A glutamate on one helix of the target, a chemosensory protein from Ditrysia, sits ringed by lysine, aromatic and aliphatic side chains from the heavy chain of the starting antibody Fv.

Target sequence: MNTYLVAVLALAACVLAYDEMYDKIDADKIINDDALFTSYINCMLDKGPCSVEHSADFRKLLPEVIATCCAKCTPIQKKNVRKTVTALSEKRPDDFKAFQAKYDPEGKYEKDFAAFVVASD

Starting binder: VH: EVQLVQSGAEVKKPGSSVKVSCKASGGSSRKYIISWVRQAPGQGLEWMGGIIIKYGIENYAQKFQGRVTITADESTSTAYMELSSLRSEDTAVYYCARSFLFSPRNLDSWGQGTLVTVSS VL: NFMLTQPHSVSESPGKTVTISCTRSSGDIGKNAVYWYQQRPGSAPTTVIYRNKNRPSGVPDRFSGSIDSSSNSASLTISGLKTEDEADYYCQSFDDSLRGLVFGGGTKLTVL

Folding the sequences together gives this model.
Amino acid sequence: MNTYLVAVLALAACVLAYDEMYDKIDADKIINDDALFTSYINCMLDKGPCSVEHSADFRKLLPEVIATCCAKCTPIQKKNVRKTVTALSEKRPDDFKAFQAKYDPEGKYEKDFAAFVVASD
Amino acid sequence: EVQLVQSGAEVKKPGSSVKVSCKASGGSSRKYIISWVRQAPGQGLEWMGGIIIKYGIENYAQKFQGRVTITADESTSTAYMELSSLRSEDTAVYYCARSFLFSPRNLDSWGQGTLVTVSS
Amino acid sequence: NFMLTQPHSVSESPGKTVTISCTRSSGDIGKNAVYWYQQRPGSAPTTVIYRNKNRPSGVPDRFSGSIDSSSNSASLTISGLKTEDEADYYCQSFDDSLRGLVFGGGTKLTVL
Repeated sequence: MNTYLVAVLALAACVLAYDEMYDKIDADKIINDDALFTSYINCMLDKGPCSVEHSADFRKLLPEVIATCCAKCTPIQKKNVRKTVTALSEKRPDDFKAFQAKYDPEGKYEKDFAAFVVASD
Repeated sequence: EVQLVQSGAEVKKPGSSVKVSCKASGGSSRKYIISWVRQAPGQGLEWMGGIIIKYGIENYAQKFQGRVTITADESTSTAYMELSSLRSEDTAVYYCARSFLFSPRNLDSWGQGTLVTVSS
Repeated sequence: NFMLTQPHSVSESPGKTVTISCTRSSGDIGKNAVYWYQQRPGSAPTTVIYRNKNRPSGVPDRFSGSIDSSSNSASLTISGLKTEDEADYYCQSFDDSLRGLVFGGGTKLTVL
């Protein structure tokens, strides 16, 4: 176990989770509605307005979610993030590349985030 | 465009071990997972486990935990699956399959399969 | 832990349409994406549907996938059946509790 990773997880256990209202987000609805999914994607990539429900909040949180591998996420939020990441990768490969280029251009978080994505709660 | 080439067929005695290799070639990225899936004669597909080649991060199906070891050599883009304490019920074709790192459940390329026969 | 149940076999004539079902025994079918694989005799499987309904490049548009929440099942539909479609078909999903992939039992499609 990487000592740095253990320390990060321990600190996350002492910090308040993200707002539980985000647990009520229906990730399946967003992923399966192509127009809605595109609206969230464009907000996150600065290609469109952040006018859909909670998209501005998600845009603000996204760098921390990636950097900490969802350490502050509730269990439901972790499932939703994994589901959304895999849907983005499979359905929107060019947008997925744009996300990586914008939020992790040097692949700094790739190992730990990949481990998070392949896991489940 | 990734090609997965597996080692050749093997005949093993009960109680022994087998190690099957899966070499990935083609493509420009090592950002993938190699899963191992077996198929007993006349039977369906059964997932055994997988490994992220680049990082050596492995996971195993509960049924095989303790008997299967999955490893990787990133420098040769090769994954290995070793199954120990072989029984006649382990006679199967063993496939490796690839998924992209962030699409871990989509097995989009498959090796040719390796027949392992366990007989007394 | 859940199982994916498929009919053991289905048959239909060339030019017709067949639907192969994949029923999830517990939990919501929509919870995790469903993938479909075709395996011709003596060959490795190949993907015909990924993430419920999407076709990889090279897969004919007569292959389609769907999800039905009311029956808790996924379906693979093949229209305009050809003799080359004769194969075994497997559905696959992910089991969060097992942290692993689960395959259906497989369906043998015979094209008469």

That glutamate is target E110. Binder residues are marked heavy or light, and numbering runs sequentially along each chain. All structures and outcomes here are computed predictions, not measurements. Each candidate is built on and compared with the reference, the best design so far.

## Candidate 1

Heavy I52 rests against target A114 and V118, while light G30 grazes target D28. Can heavy I52M with light G30L be regarded as beneficial?

Result: Yes, the pair is predicted to help and enters the reference. Methionine keeps the same nonpolar partners, and leucine brushes target D28 and K83. A closer surface fit may contribute, but neither substitution is isolated.

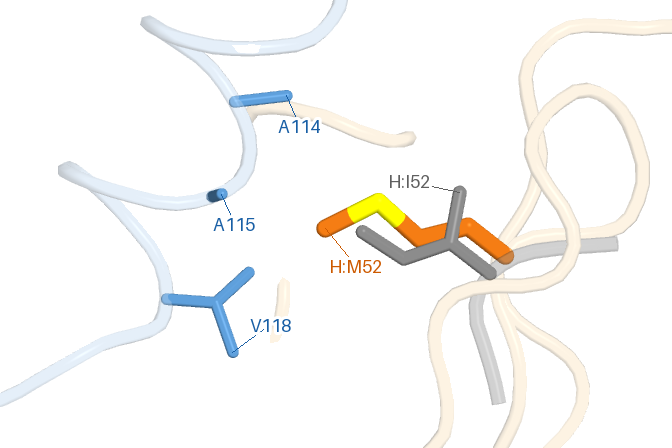
Heavy I52M, with the old side chain gray, the new one orange, and target A114, A115 and V118 blue. Here and below, any dashes link polar atoms that lie close in one sampled model; the text follows the consensus of the predictions, so the two can differ.

## Candidate 2

Light K31 skims target K79 and K83, and light R99 just reaches target S120. Would light K31S with light R99Q bind more weakly or more strongly?

Result: More strongly, by prediction, and both carry forward. Light S31 makes a backbone hydrogen bond with target K79, and glutamine bonds to the backbone of target S120. Removing positive charge beside the target's lysines may also ease repulsion.

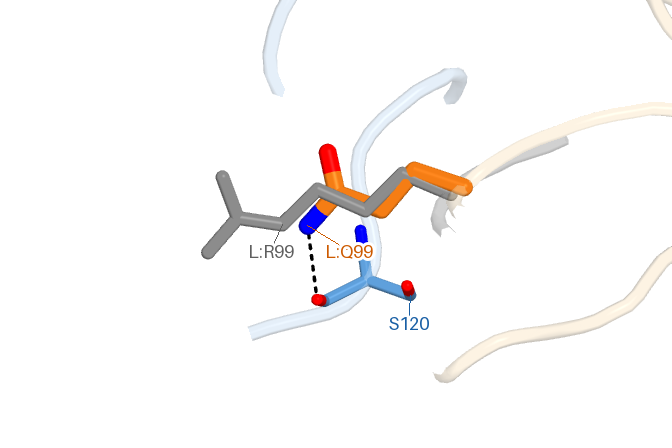
Light R99Q beside target S120.

## Candidate 3

Heavy M52 lies on target A114 and V118. Heavy F102 nestles among target V85, F96, E110, F113, A114 and V117. Would binding be better or worse after heavy M52I and heavy F102Y?

Result: Worse, as modelled, so the reference stands. Isoleucine retains methionine's partners. Tyrosine loses target E110 and gains a backbone hydrogen bond with target S89. Its hydroxyl may be costly to bury in this mostly nonpolar pocket, though heavy M52I could share the blame.

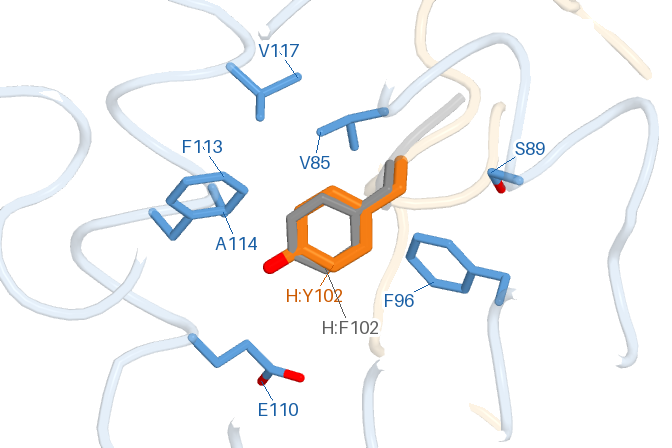
Heavy F102Y among target V85, S89, F96, E110, F113, A114 and V117.

## Candidate 4

Heavy F102 occupies that pocket, while light S97 has no stable target contact. How do heavy F102Y and light S97D alter the interaction?

Result: The predicted interaction is diminished, and neither is kept. Tyrosine again loses target E110, and aspartate finds no steady partner. A second decline with tyrosine suggests that the pocket prefers a ring without a hydroxyl.

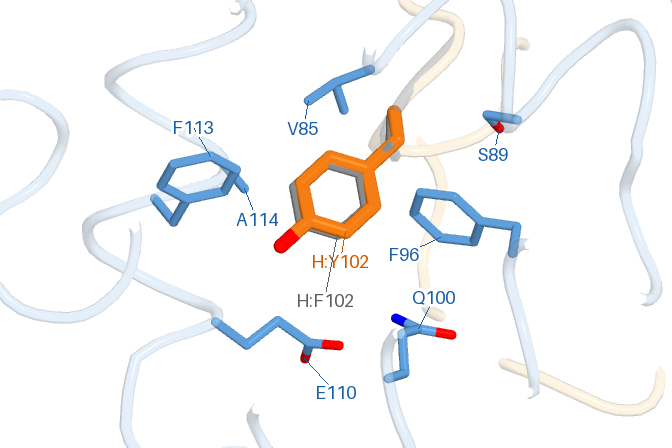
Heavy F102Y with target V85, F96, Q100, E110 and F113.

## Candidate 5

Heavy R105 leans on target V118 and hydrogen-bonds to its backbone, while light S97 remains unengaged. Are heavy R105S and light S97D beneficial together?

Result: No, they are computed to make little difference, and the reference stays. Serine gives up arginine's contacts, and aspartate grazes target S120. Light F94 now meets target V118, and light L30 gains a backbone hydrogen bond with target K83, perhaps offsetting the losses.

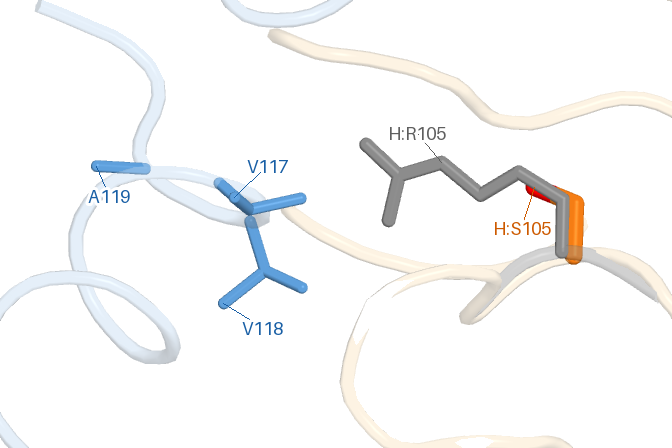
Heavy R105S near target V117, V118 and A119.

## Candidate 6

Heavy M52 covers target A114 and V118, and light Y35 presses against and hydrogen-bonds to target E90. Would heavy M52V with light Y35W weaken or strengthen binding?

Result: Probably neither; predicted binding is roughly equal, and neither is adopted. The shorter valine loses steady contact, and tryptophan touches target E90 without the hydrogen bond. The binder shifts, bringing heavy I57 onto target A114 and A115, which may compensate.

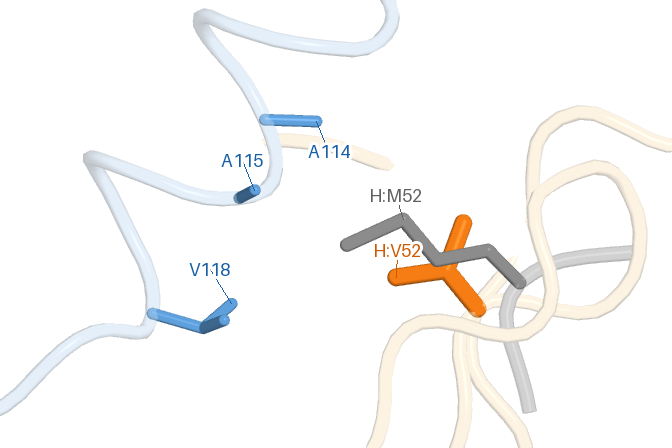
Heavy M52V facing target A114, A115 and V118.

## Candidate 7

Heavy S103 hydrogen-bonds to target S89 and touches target E90. Light D96 forms a salt bridge with target K79 and a backbone hydrogen bond with target S120. Would the binder fare better or worse with heavy S103D and light D96L?

Result: Far worse, by prediction, and both are dropped. No reliable bound arrangement emerges, so new contacts cannot be read. Plausibly, the new aspartate repels target E90, while leucine forfeits the salt bridge.

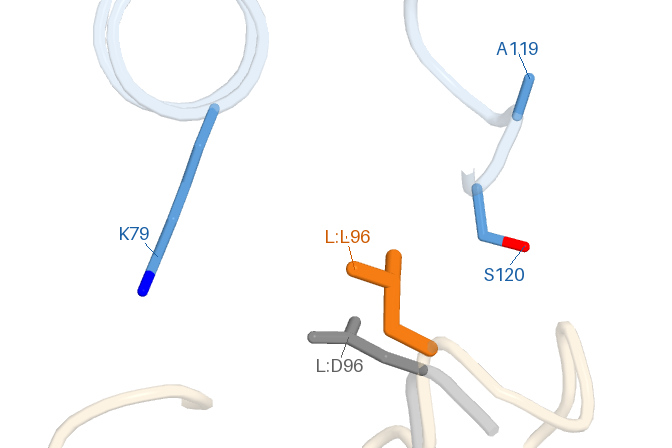
Light D96L with target K79, A119 and S120.

## Candidate 8

Heavy I33 only brushes target V118, and heavy S103 engages target S89 and E90. What do heavy I33G and heavy S103Y do to the interaction?

Result: The modelled interaction is greatly diminished, and the reference holds. Glycine makes no steady contact. The binder shifts, tyrosine reaches pocket residues including target V85, F96 and V117, and heavy L101 loses target E110 and A114. The ring may be too bulky for serine's place, and glycine may loosen its own loop.

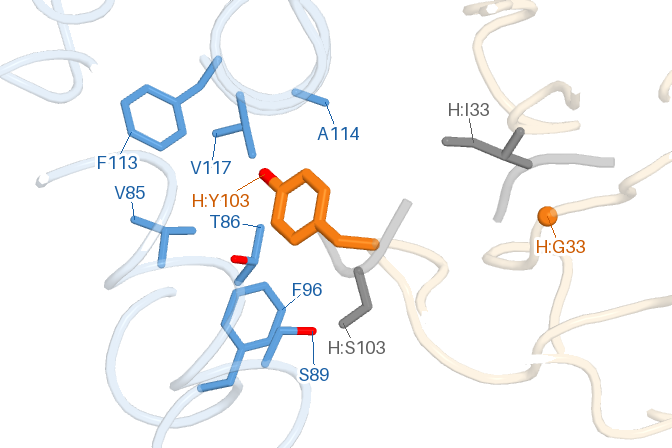
Heavy S103Y and heavy I33G with target V85, T86, S89, F96 and V117.

## Candidate 9

Heavy S99 has no lasting target contact, and light L30 skims target K83. Can heavy S99G with light L30G be considered helpful?

Result: No, the pair is predicted to be detrimental and is discarded. Heavy G99 stays unengaged, light G30 grazes target D28 and K83, and light S31 loses its bond with target K79. The glycines may make their loops too flexible, though the contacts explain little.

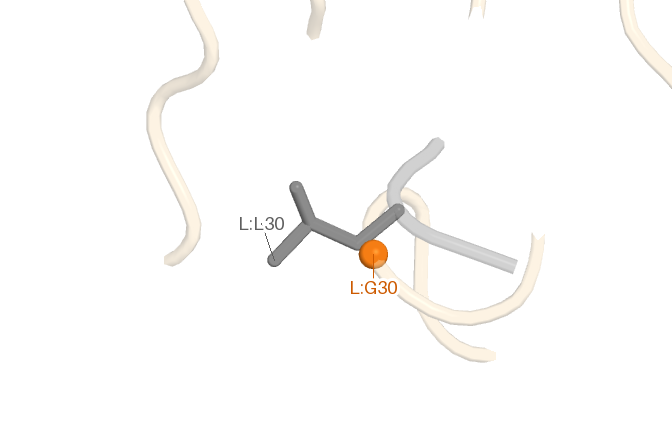
Light L30G, with no target residue close enough to draw.

## Candidate 10

Heavy R105 holds target V118, and light S31 has a backbone hydrogen bond with target K79. Would heavy R105S with light S31D bind more weakly or more strongly?

Result: Stronger binding is expected, and both join the reference. Aspartate forms a salt bridge with target K79. Heavy S105 lets go of target V118, which light F94 takes up. Because heavy R105S brings no net gain in candidate 5, the new charge pair is the likelier cause.

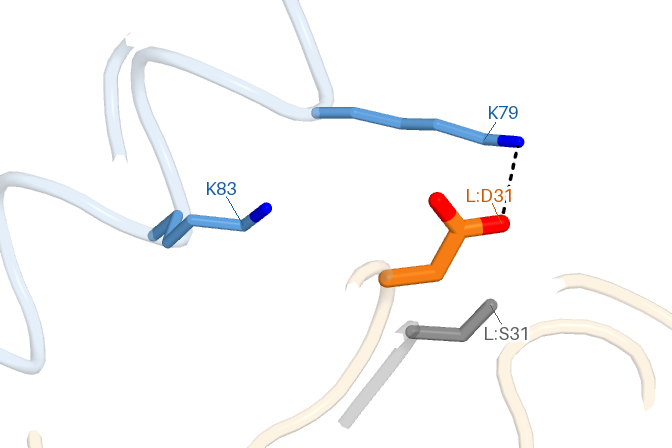
Light S31D beside target K79 and K83.

## Candidate 11

Heavy L101 rests on target E110 and A114, and light Y35 hydrogen-bonds to target E90. Is binding better or worse after heavy L101K and light Y35H?

Result: Much worse, as computed, so neither stays. The new lysine forms a salt bridge with target E110 but leaves target A114, and heavy K31 loses its own bridge to that glutamate. Histidine makes no stable contact. The added charge seems merely to displace an existing partner while other contacts are lost.

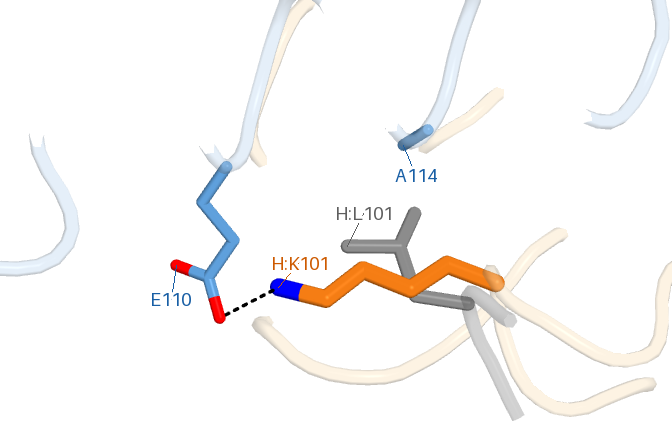
Heavy L101K next to target E110 and A114.

## Candidate 12

Light L30 makes a backbone hydrogen bond with target K83, and light Y50, in the framework, lies against target E90. How do light L30H and light Y50F change the interaction?

Result: They leave the predicted interaction essentially unaltered and are not carried forward. Both contacts persist, probably because neither depends on leucine's side chain or tyrosine's hydroxyl.

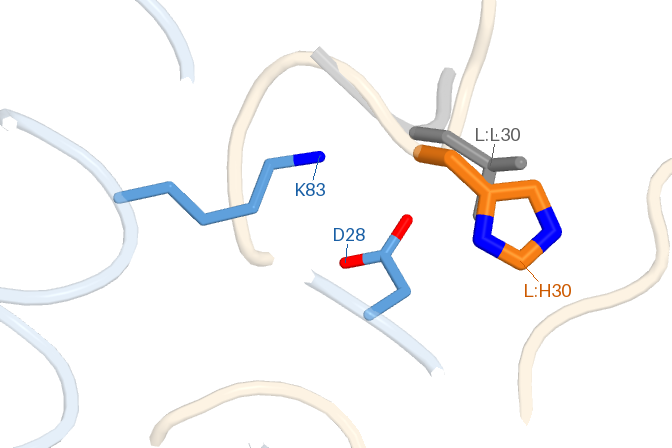
Light L30H near target D28 and K83.

## Candidate 13

Heavy K54 forms a salt bridge with target E110, and light F94 sits against target V118. Do heavy K54F and light F94L benefit target engagement?

Result: No, the modelled effect is detrimental, and the reference remains. Heavy F54 finds no steady partner, while leucine still reaches target V118. The lost salt bridge may matter even though heavy R30 forms another with target E110. Light Q99 also loses its bond to the backbone of target V118.

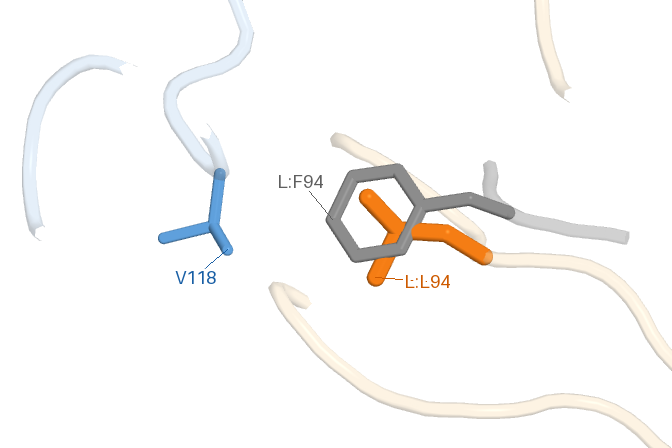
Light F94L beside target V118.

## Candidate 14

Heavy M52 touches target A114, and light F94 touches target V118. Would heavy M52I with light F94L make binding weaker or stronger?

Result: Weaker, by prediction, and neither is retained. Both new side chains lack steady contact, and heavy K54 loses its bridge to target E110. Their shorter reach may leave this nonpolar patch less well covered.

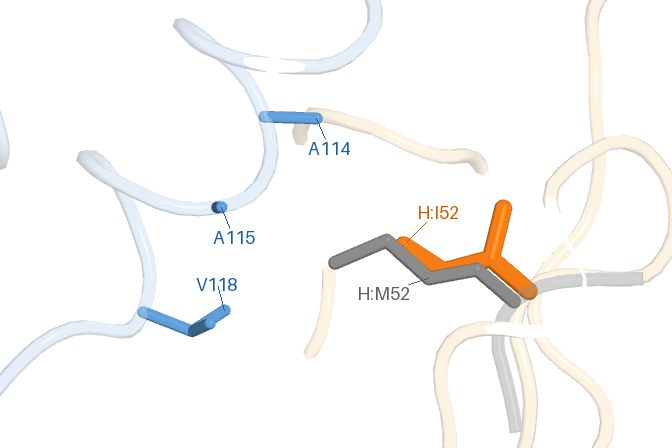
Heavy M52I with target A114, A115 and V118.

## What the predictions favor

Candidate 10 is the best overall and is predicted to bind far better than the start. It carries heavy I52M and R105S with light G30L, K31D and R99Q.

Final binder: VH: EVQLVQSGAEVKKPGSSVKVSCKASGGSSRKYIISWVRQAPGQGLEWMGGIMIKYGIENYAQKFQGRVTITADESTSTAYMELSSLRSEDTAVYYCARSFLFSPSNLDSWGQGTLVTVSS VL: NFMLTQPHSVSESPGKTVTISCTRSSGDILDNAVYWYQQRPGSAPTTVIYRNKNRPSGVPDRFSGSIDSSSNSASLTISGLKTEDEADYYCQSFDDSLQGLVFGGGTKLTVL

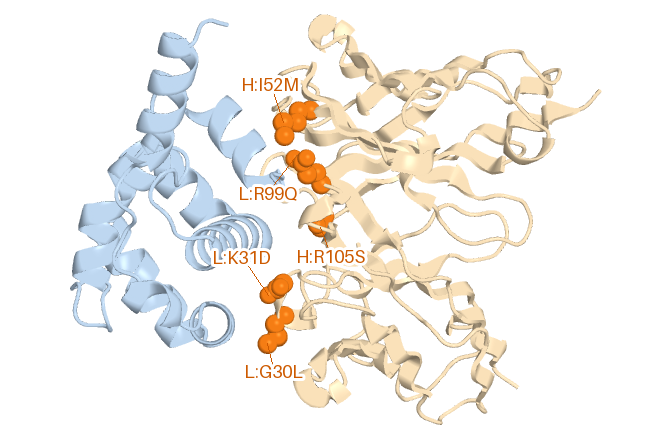
The final complex, with the target pale blue, the binder pale orange, and side chains that differ from the start as orange spheres.

The predictions favor a nonpolar core: phenylalanine at heavy 102 in the pocket around target V85, F96, F113 and V117, heavy L101 and M52 on target A114, and heavy P104 and light F94 on target V118. Beside the pocket, a small, neutral serine at heavy 103 suits target S89 and E90.

Around that core, they favor complementary charges and hydrogen bonds. Heavy K31, K54 and Y55 meet target E110, light Y35 and R51 meet target E90, aspartate at light 31 pairs with target K79, and light Q99 bonds to the backbone of target V118. Light 30 accepts leucine or histidine, and light 50 tyrosine or phenylalanine.

Since substitutions come in pairs, individual blame is inferred. Still, the predictions argue against tyrosine at heavy 102, acid or bulk at heavy 103, lysine at heavy 101, histidine at light 35, leucine at light 94, extra loop glycines, and nonpolar replacements for heavy K54 or light D96.